Researcher: The target is a STAS domain-containing protein from Streptomyces, with this sequence: MEDQWPAQLENCRVACPAGELDLATTLDFATLLRGTAPAAGADWLIVDLSRVTFMDCSPLRDLCTAWNRSRATGRWTRVVYDQAQIGRLLRLTSLQEQFPRYASIDDAWHEHDIGTAA

The starting binder is an antibody Fv: VH: QVQLVQSGAEVKKPGASVKVSCKASGYTFSLYDISWVRQAPGQGLEWMGVIYPSGNTKYAQKLQGRVTMTTDTSTSTAYMELRSLRSDDTAVYYCARQQVVWLDVWGQGTTVTVSS VL: DIQMTQSPSSLSASVGDRVTITCRASEDVLFFLSWYQQKPGKAPKLLIYAADTLETGVPSRFSGSGSGTDFTLTISSLQPEDFATYYCQQQLGEYTFGQGTKLEIK

Where does it sit?

Modeller: On a patch of helices and adjoining loops. I mark binder residues HC or LC for heavy or light chain, numbered sequentially along each. The HC loops reach target Cys64, Trp67, Asn68 and Arg71 on a helix, and Gly74, Ser94, Glu97 and Gln98 in loops. The LC loops cover target Cys57, Leu60, Arg61 and Thr93 through Leu95. All structures and effects on binding here are computed, not measured.

Researcher: What happens with HC leucine 31 to tryptophan, HC valine 100 to aspartate and LC phenylalanine 31 to tyrosine together?

Modeller: Predicted binding is sharply reduced. Originally, HC Leu31 lies against target Arg71 and Gly74, HC Val100 against Cys64 and Trp67, and LC Phe31 against Leu60 and Arg61. The variant cannot be placed reliably. Burying a charge beside target Trp67 could be costly, but this step isolates none of the mutations.

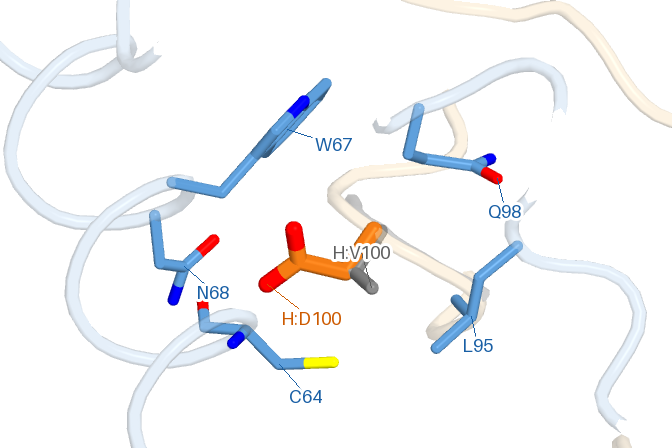
HC valine 100 to aspartate, overlaid on the earlier pose near target Cys64 and Trp67, with the old side chain gray, the new one orange and target residues blue. Here and below, any dashes link polar atoms that lie close in one sampled model; some don't hold up in repeat predictions, and the text doesn't count them.

Researcher: And HC tyrosine 32 to tryptophan, in CDR-H1?

Modeller: Predicted binding is essentially unchanged. The tyrosine rests on target Arg71 and hydrogen-bonds to its backbone. Tryptophan loses that bond but spreads across both Arg71 and Trp67, perhaps an even trade. The tyrosine stays.

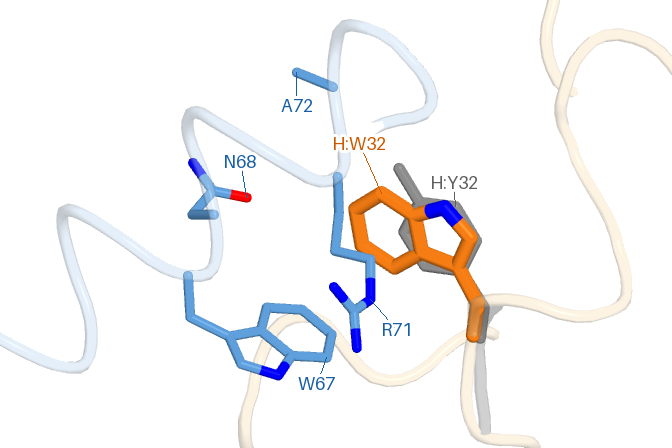
HC tyrosine 32 to tryptophan, beside target Trp67 and Arg71.

Researcher: What about combining HC leucine 31 to tyrosine, HC tyrosine 32 to phenylalanine and LC phenylalanine 31 to leucine?

Modeller: Computed binding goes down steeply, and no dependable pose emerges. HC position 32 loses its hydroxyl near target Arg71, its neighbour grows bulkier, and LC position 31 loses the ring covering target Leu60 and Arg61. Any of these might contribute.

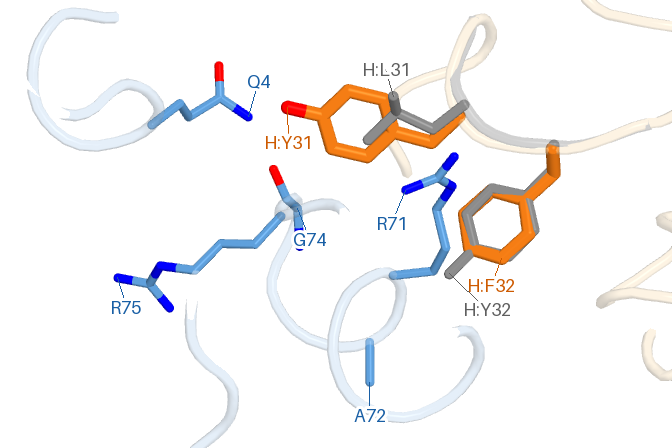
HC leucine 31 to tyrosine and tyrosine 32 to phenylalanine, overlaid on the earlier pose near target Arg71, Ala72 and Gly74.

Researcher: How does HC tyrosine 32 to aspartate fare?

Modeller: The modelled interface holds about level. Aspartate forms a salt bridge with target Arg71 in place of the tyrosine's contacts. Meanwhile, HC Leu31 loses its backbone bond to target Arg71 and its contact with Gly74, and HC Gln99 stops packing against target Asn68. These losses may cancel the charge pairing, and the mutation is not kept.

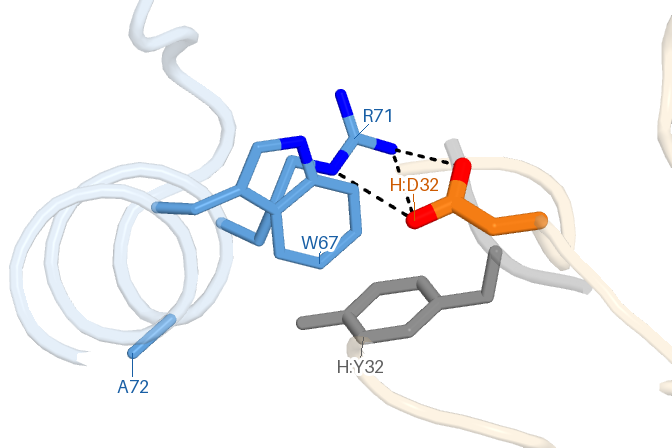
HC tyrosine 32 to aspartate, with target Trp67, Arg71 and Ala72.

Researcher: And LC alanine 51 to glycine, in CDR-L2?

Modeller: Computed binding stays about the same. Neither residue has a lasting contact with the target. Elsewhere, HC Gln99 gains contact with target Trp67, while HC Leu31 leaves target Gly74 and LC Leu92 loses its backbone bond to target Ser94. Alanine remains.

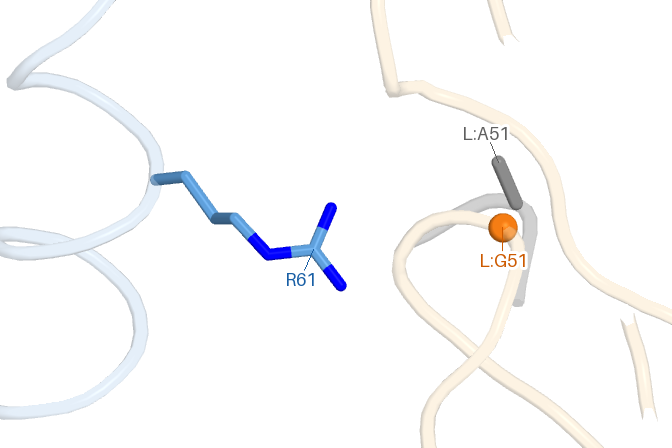
LC alanine 51 to glycine, near target Arg61.

Researcher: What does HC serine 54 to phenylalanine do in CDR-H2?

Modeller: The modelled interface deteriorates badly. Serine hydrogen-bonds to target Glu97, which a phenyl ring cannot do. Crowding a carboxylate with a large nonpolar group is a plausible cause, though the variant's pose is too uncertain to show it.

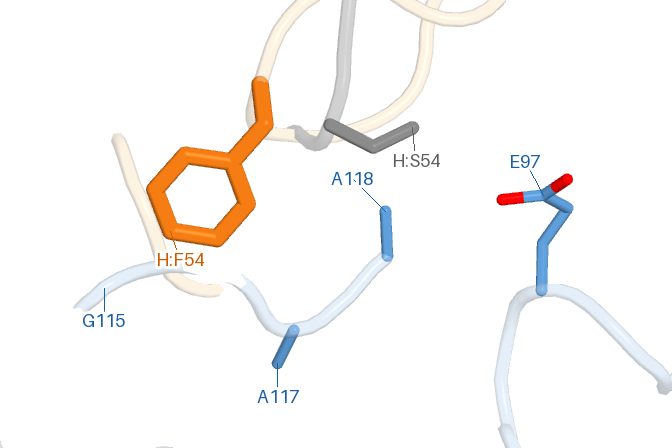
HC serine 54 to phenylalanine, with target Glu97, Gly115, Ala117 and Ala118.

Researcher: In the same loop, HC tyrosine 52 to arginine?

Modeller: Predicted binding is greatly reduced. The tyrosine lies against target Glu97. Arginine might seem a natural partner for that acid, yet the variant finds no convincing pose, suggesting that opposite charge cannot replace the ring's fit.

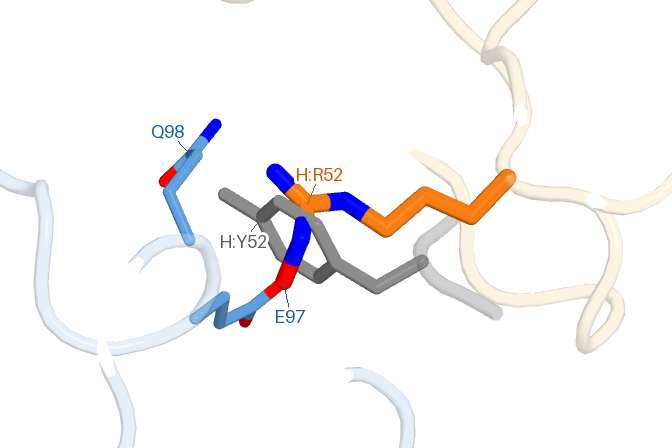
HC tyrosine 52 to arginine, beside target Glu97 and Gln98.

Researcher: And HC tyrosine 52 to asparagine?

Modeller: Computed binding goes far down, again without a reliable placement. Neither a short amide nor a long cation substitutes, so I infer that the tyrosine's broad surface against target Glu97 matters. The working design is still the starting one.

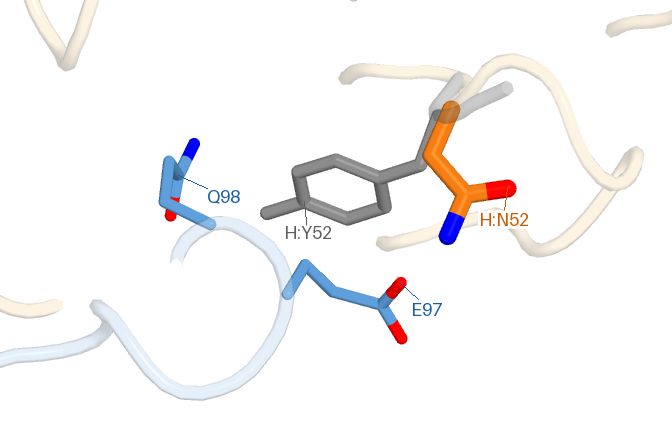
HC tyrosine 52 to asparagine, overlaid on the earlier pose near target Glu97 and Gln98.

Researcher: What comes of HC proline 53 to threonine, HC valine 100 to proline and LC threonine 53 to aspartate?

Modeller: Predicted binding is improved, and all three enter the working design. LC Thr53 only grazes target Arg61, whereas aspartate forms a salt bridge with it alongside LC Asp52. HC Pro100 preserves valine's packing against target Cys64 and Trp67 and its backbone bond to target Gln98. HC position 53 has no stable contact either way. HC Gln99 also gains packing with target Trp67, while HC Leu31 loses packing with target Arg71. The salt bridge is an appealing explanation, but the credit belongs to the set.

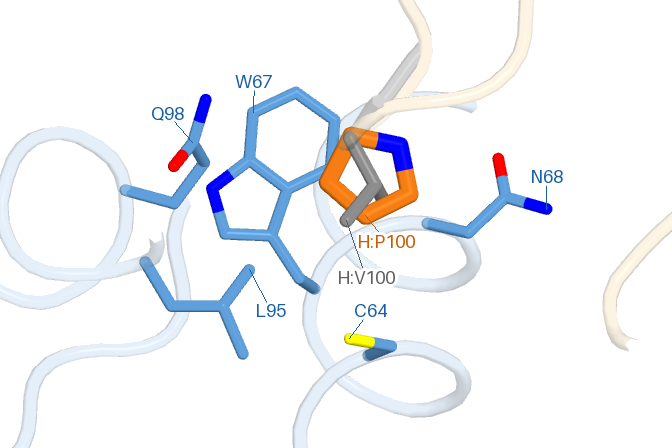
HC valine 100 to proline, among target Cys64, Trp67 and Gln98.

Researcher: How about HC leucine 31 to isoleucine?

Modeller: Computed binding goes down, so leucine stays. Isoleucine keeps the backbone bond to target Arg71 and the contact with Gly74, and even adds packing against Arg71. However, neighbouring HC Tyr32 loses contact with target Trp67. Branching close to the backbone may shift the loop unfavourably.

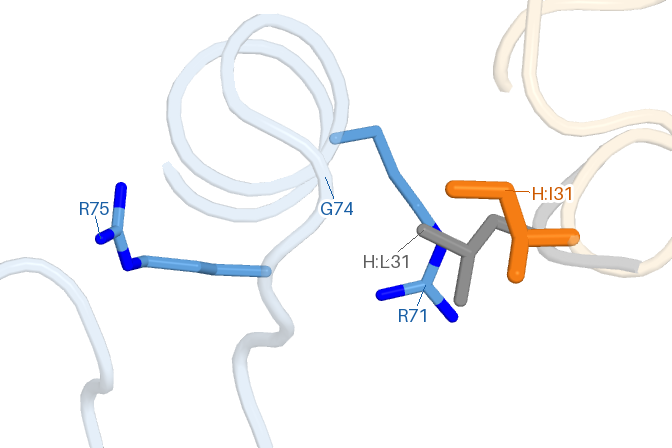
HC leucine 31 to isoleucine, near target Arg71, Gly74 and Arg75.

Researcher: And HC proline 100 to threonine, in CDR-H3?

Modeller: This leaves predicted binding roughly unchanged. Threonine retains proline's contacts and adds packing against target Gln98. HC Leu31 regains packing with target Arg71, but HC Gln99 loses its hydrogen bond to target Asn68. The position seems to accept several compact, uncharged residues, and proline is retained.

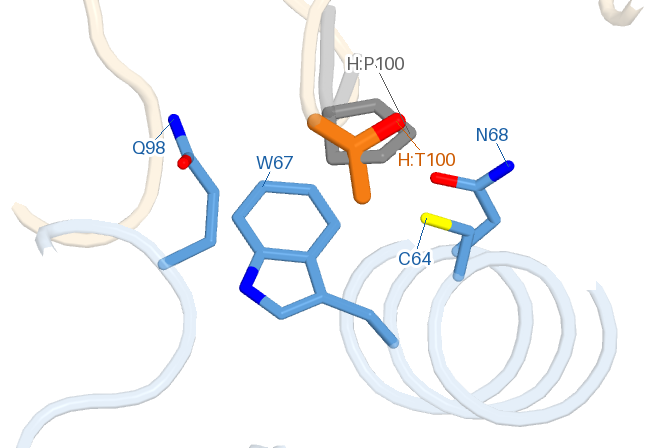
HC proline 100 to threonine, with target Cys64, Trp67, Asn68 and Gln98.

Researcher: What follows from HC glutamine 98 to asparagine?

Modeller: The modelled interface improves, and asparagine joins the working design. Glutamine only brushes target Trp67 and Gln98, and the shorter amide brushes just Trp67. HC Leu31 recovers packing against target Arg71, while HC Gln99 leaves target Trp67 and HC Pro100 loses its backbone bond to target Gln98. These contacts do not explain the gain.

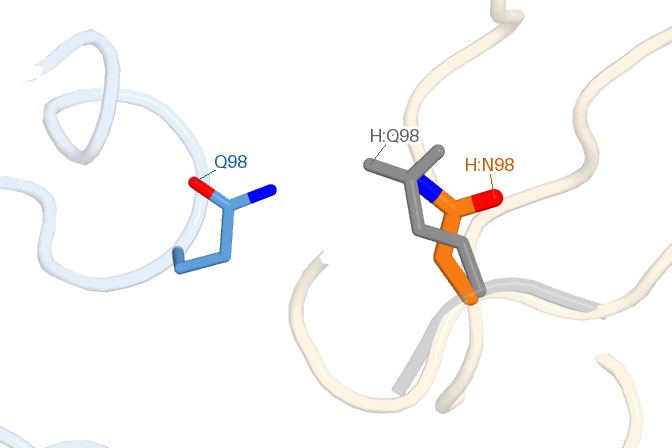
HC glutamine 98 to asparagine, near the target's own Gln98.

Researcher: Next door, HC glutamine 99 to histidine?

Modeller: Predicted binding is strongly reduced. In the working design, glutamine rests against target Asn68. Histidine keeps that contact and adds a hydrogen bond to it, so the contacts offer no reason for the loss. An extra hydrogen bond is no guarantee of improvement, and glutamine stays.

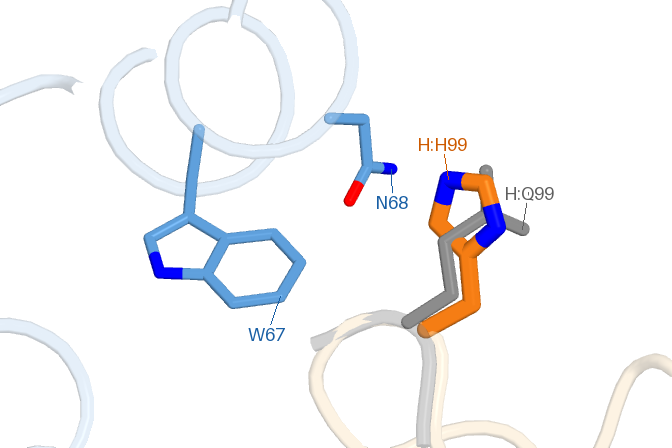
HC glutamine 99 to histidine, beside target Trp67 and Asn68.

Researcher: What about HC tryptophan 102 to aspartate?

Modeller: Computed binding goes up, and the mutation is carried forward. Tryptophan sits against target Cys64, while aspartate merely skims target Asn68. However, HC Val101 now covers target Cys64, HC Gln99 moves from target Asn68 to Trp67, and HC Tyr32 gains a hydrogen bond to the backbone of target Ala72. Removing the bulky ring may let the loops settle against the helix.

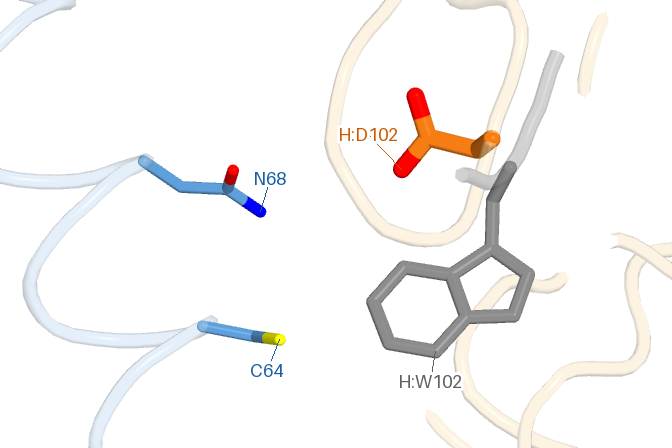
HC tryptophan 102 to aspartate, near target Cys64 and Asn68.

Researcher: And HC tyrosine 32 to leucine?

Modeller: The modelled interface deteriorates severely. Leucine still packs against target Trp67 and Arg71, but the hydrogen bonds to the backbone of Arg71 and Ala72 disappear. HC Gln99 regains contact with target Asn68. Leucine may fall short because it offers neither tryptophan's broad ring nor aspartate's charge in compensation, although those results come from the starting design.

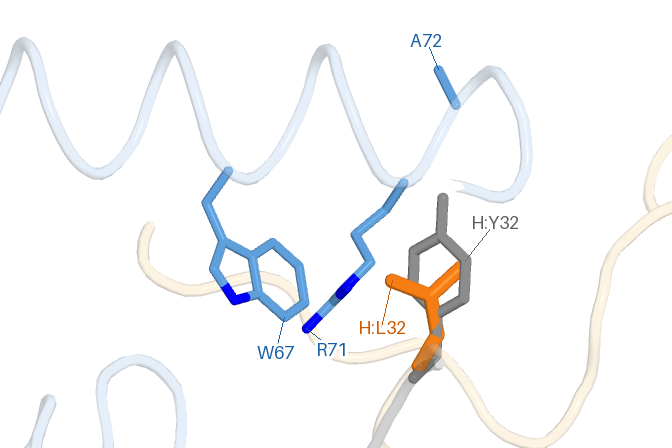
HC tyrosine 32 to leucine, with target Trp67, Arg71 and Ala72.

Researcher: What happens with HC tyrosine 32 to alanine, HC threonine 53 to tyrosine and LC phenylalanine 32 to threonine?

Modeller: Computed binding drops a long way, and none is kept. HC Ala32 holds none of the tyrosine's contacts, and HC Leu31 lets go of target Arg71. LC Thr32 loses the ring's packing against target Thr93 and Leu95. HC Tyr53 adds only glancing contact with target Glu97 and Asp113. Stripping aromatic contacts from both chains probably hurts, but the effects cannot be separated.

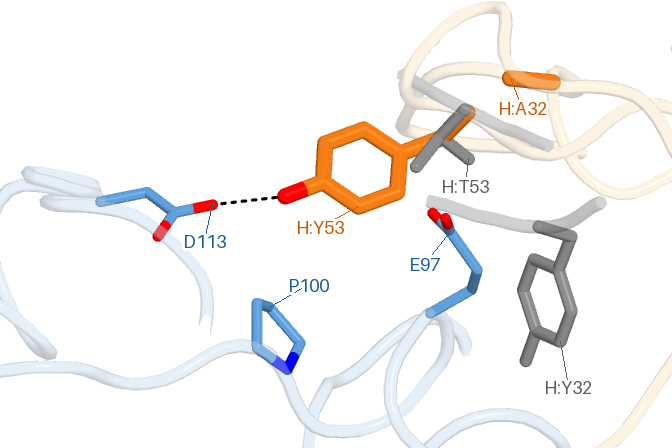
HC tyrosine 32 to alanine and threonine 53 to tyrosine, with the old binder overlaid on the new pose near target Glu97, Pro100 and Asp113.

Researcher: And LC leucine 92 to isoleucine, in CDR-L3?

Modeller: Predicted binding is about unchanged. Both isomers lie against target Thr93 and make a backbone hydrogen bond to target Ser94, so branching seems to matter little here. Leucine stays.

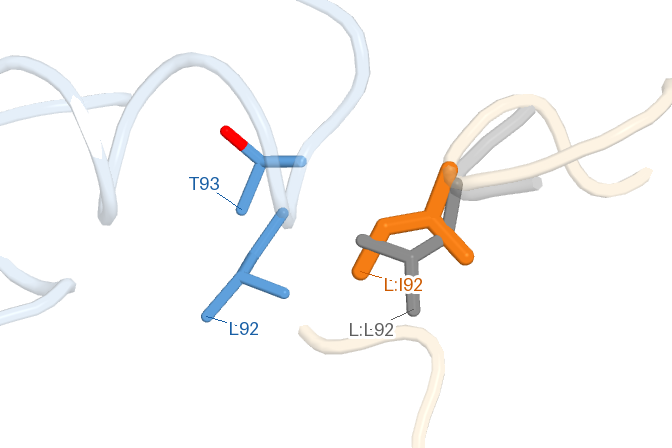
LC leucine 92 to isoleucine, beside target Leu92 and Thr93.

Researcher: Which design comes out best overall?

Modeller: The one carrying HC Thr53, Asn98, Pro100 and Asp102 with LC Asp53. Its predicted binding is greatly improved over the start, and its interface is modelled with confidence. Its sequence is: VH: QVQLVQSGAEVKKPGASVKVSCKASGYTFSLYDISWVRQAPGQGLEWMGVIYTSGNTKYAQKLQGRVTMTTDTSTSTAYMELRSLRSDDTAVYYCARNQPVDLDVWGQGTTVTVSS VL: DIQMTQSPSSLSASVGDRVTITCRASEDVLFFLSWYQQKPGKAPKLLIYAADDLETGVPSRFSGSGSGTDFTLTISSLQPEDFATYYCQQQLGEYTFGQGTKLEIK

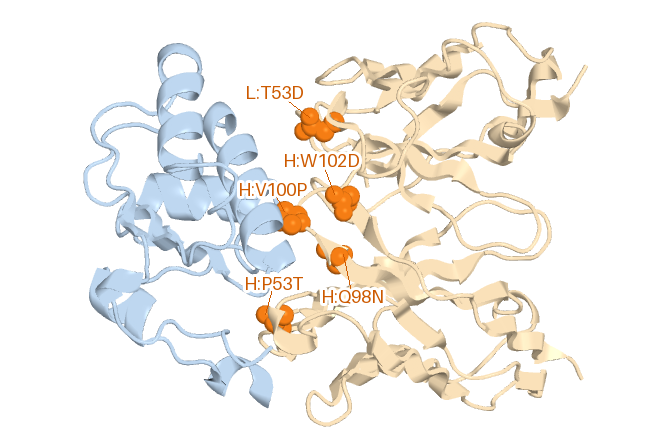
The whole final complex, with the target pale blue, the binder pale orange and side chains that differ from the start as orange spheres.

Researcher: So what does this target want from a binder?

Modeller: Around target Glu97, the predictions favor the ring of HC Tyr52 and small hydrogen-bonding partners, HC Ser54 and Asn56. At target Trp67, Arg71 and Ala72, they favor HC Tyr32, which combines packing with bonds to the target backbone, and leucine over isoleucine at HC position 31. Over target Cys64 and Trp67, they favor a compact CDR-H3, with HC Gln99 retained, a small uncharged residue at 100, valine at 101, and the shorter asparagine and aspartate at 98 and 102.

The favored design also meets target Arg61 with acids, LC Asp52 and Asp53, and covers target Leu60 and Leu95 with the rings of LC Phe31 and Phe32, though no step tests these individually. HC Asp33 and Lys58, never varied, hydrogen-bond to target Gln98 and Ser94, and LC position 92 takes leucine or isoleucine.

The predictions argue against arginine or asparagine at HC 52, phenylalanine at HC 54, histidine at HC 99 and leucine at HC 32. Aspartate at HC 100 and replacement of either LC ring are also suspect, on the weaker evidence of combined mutations.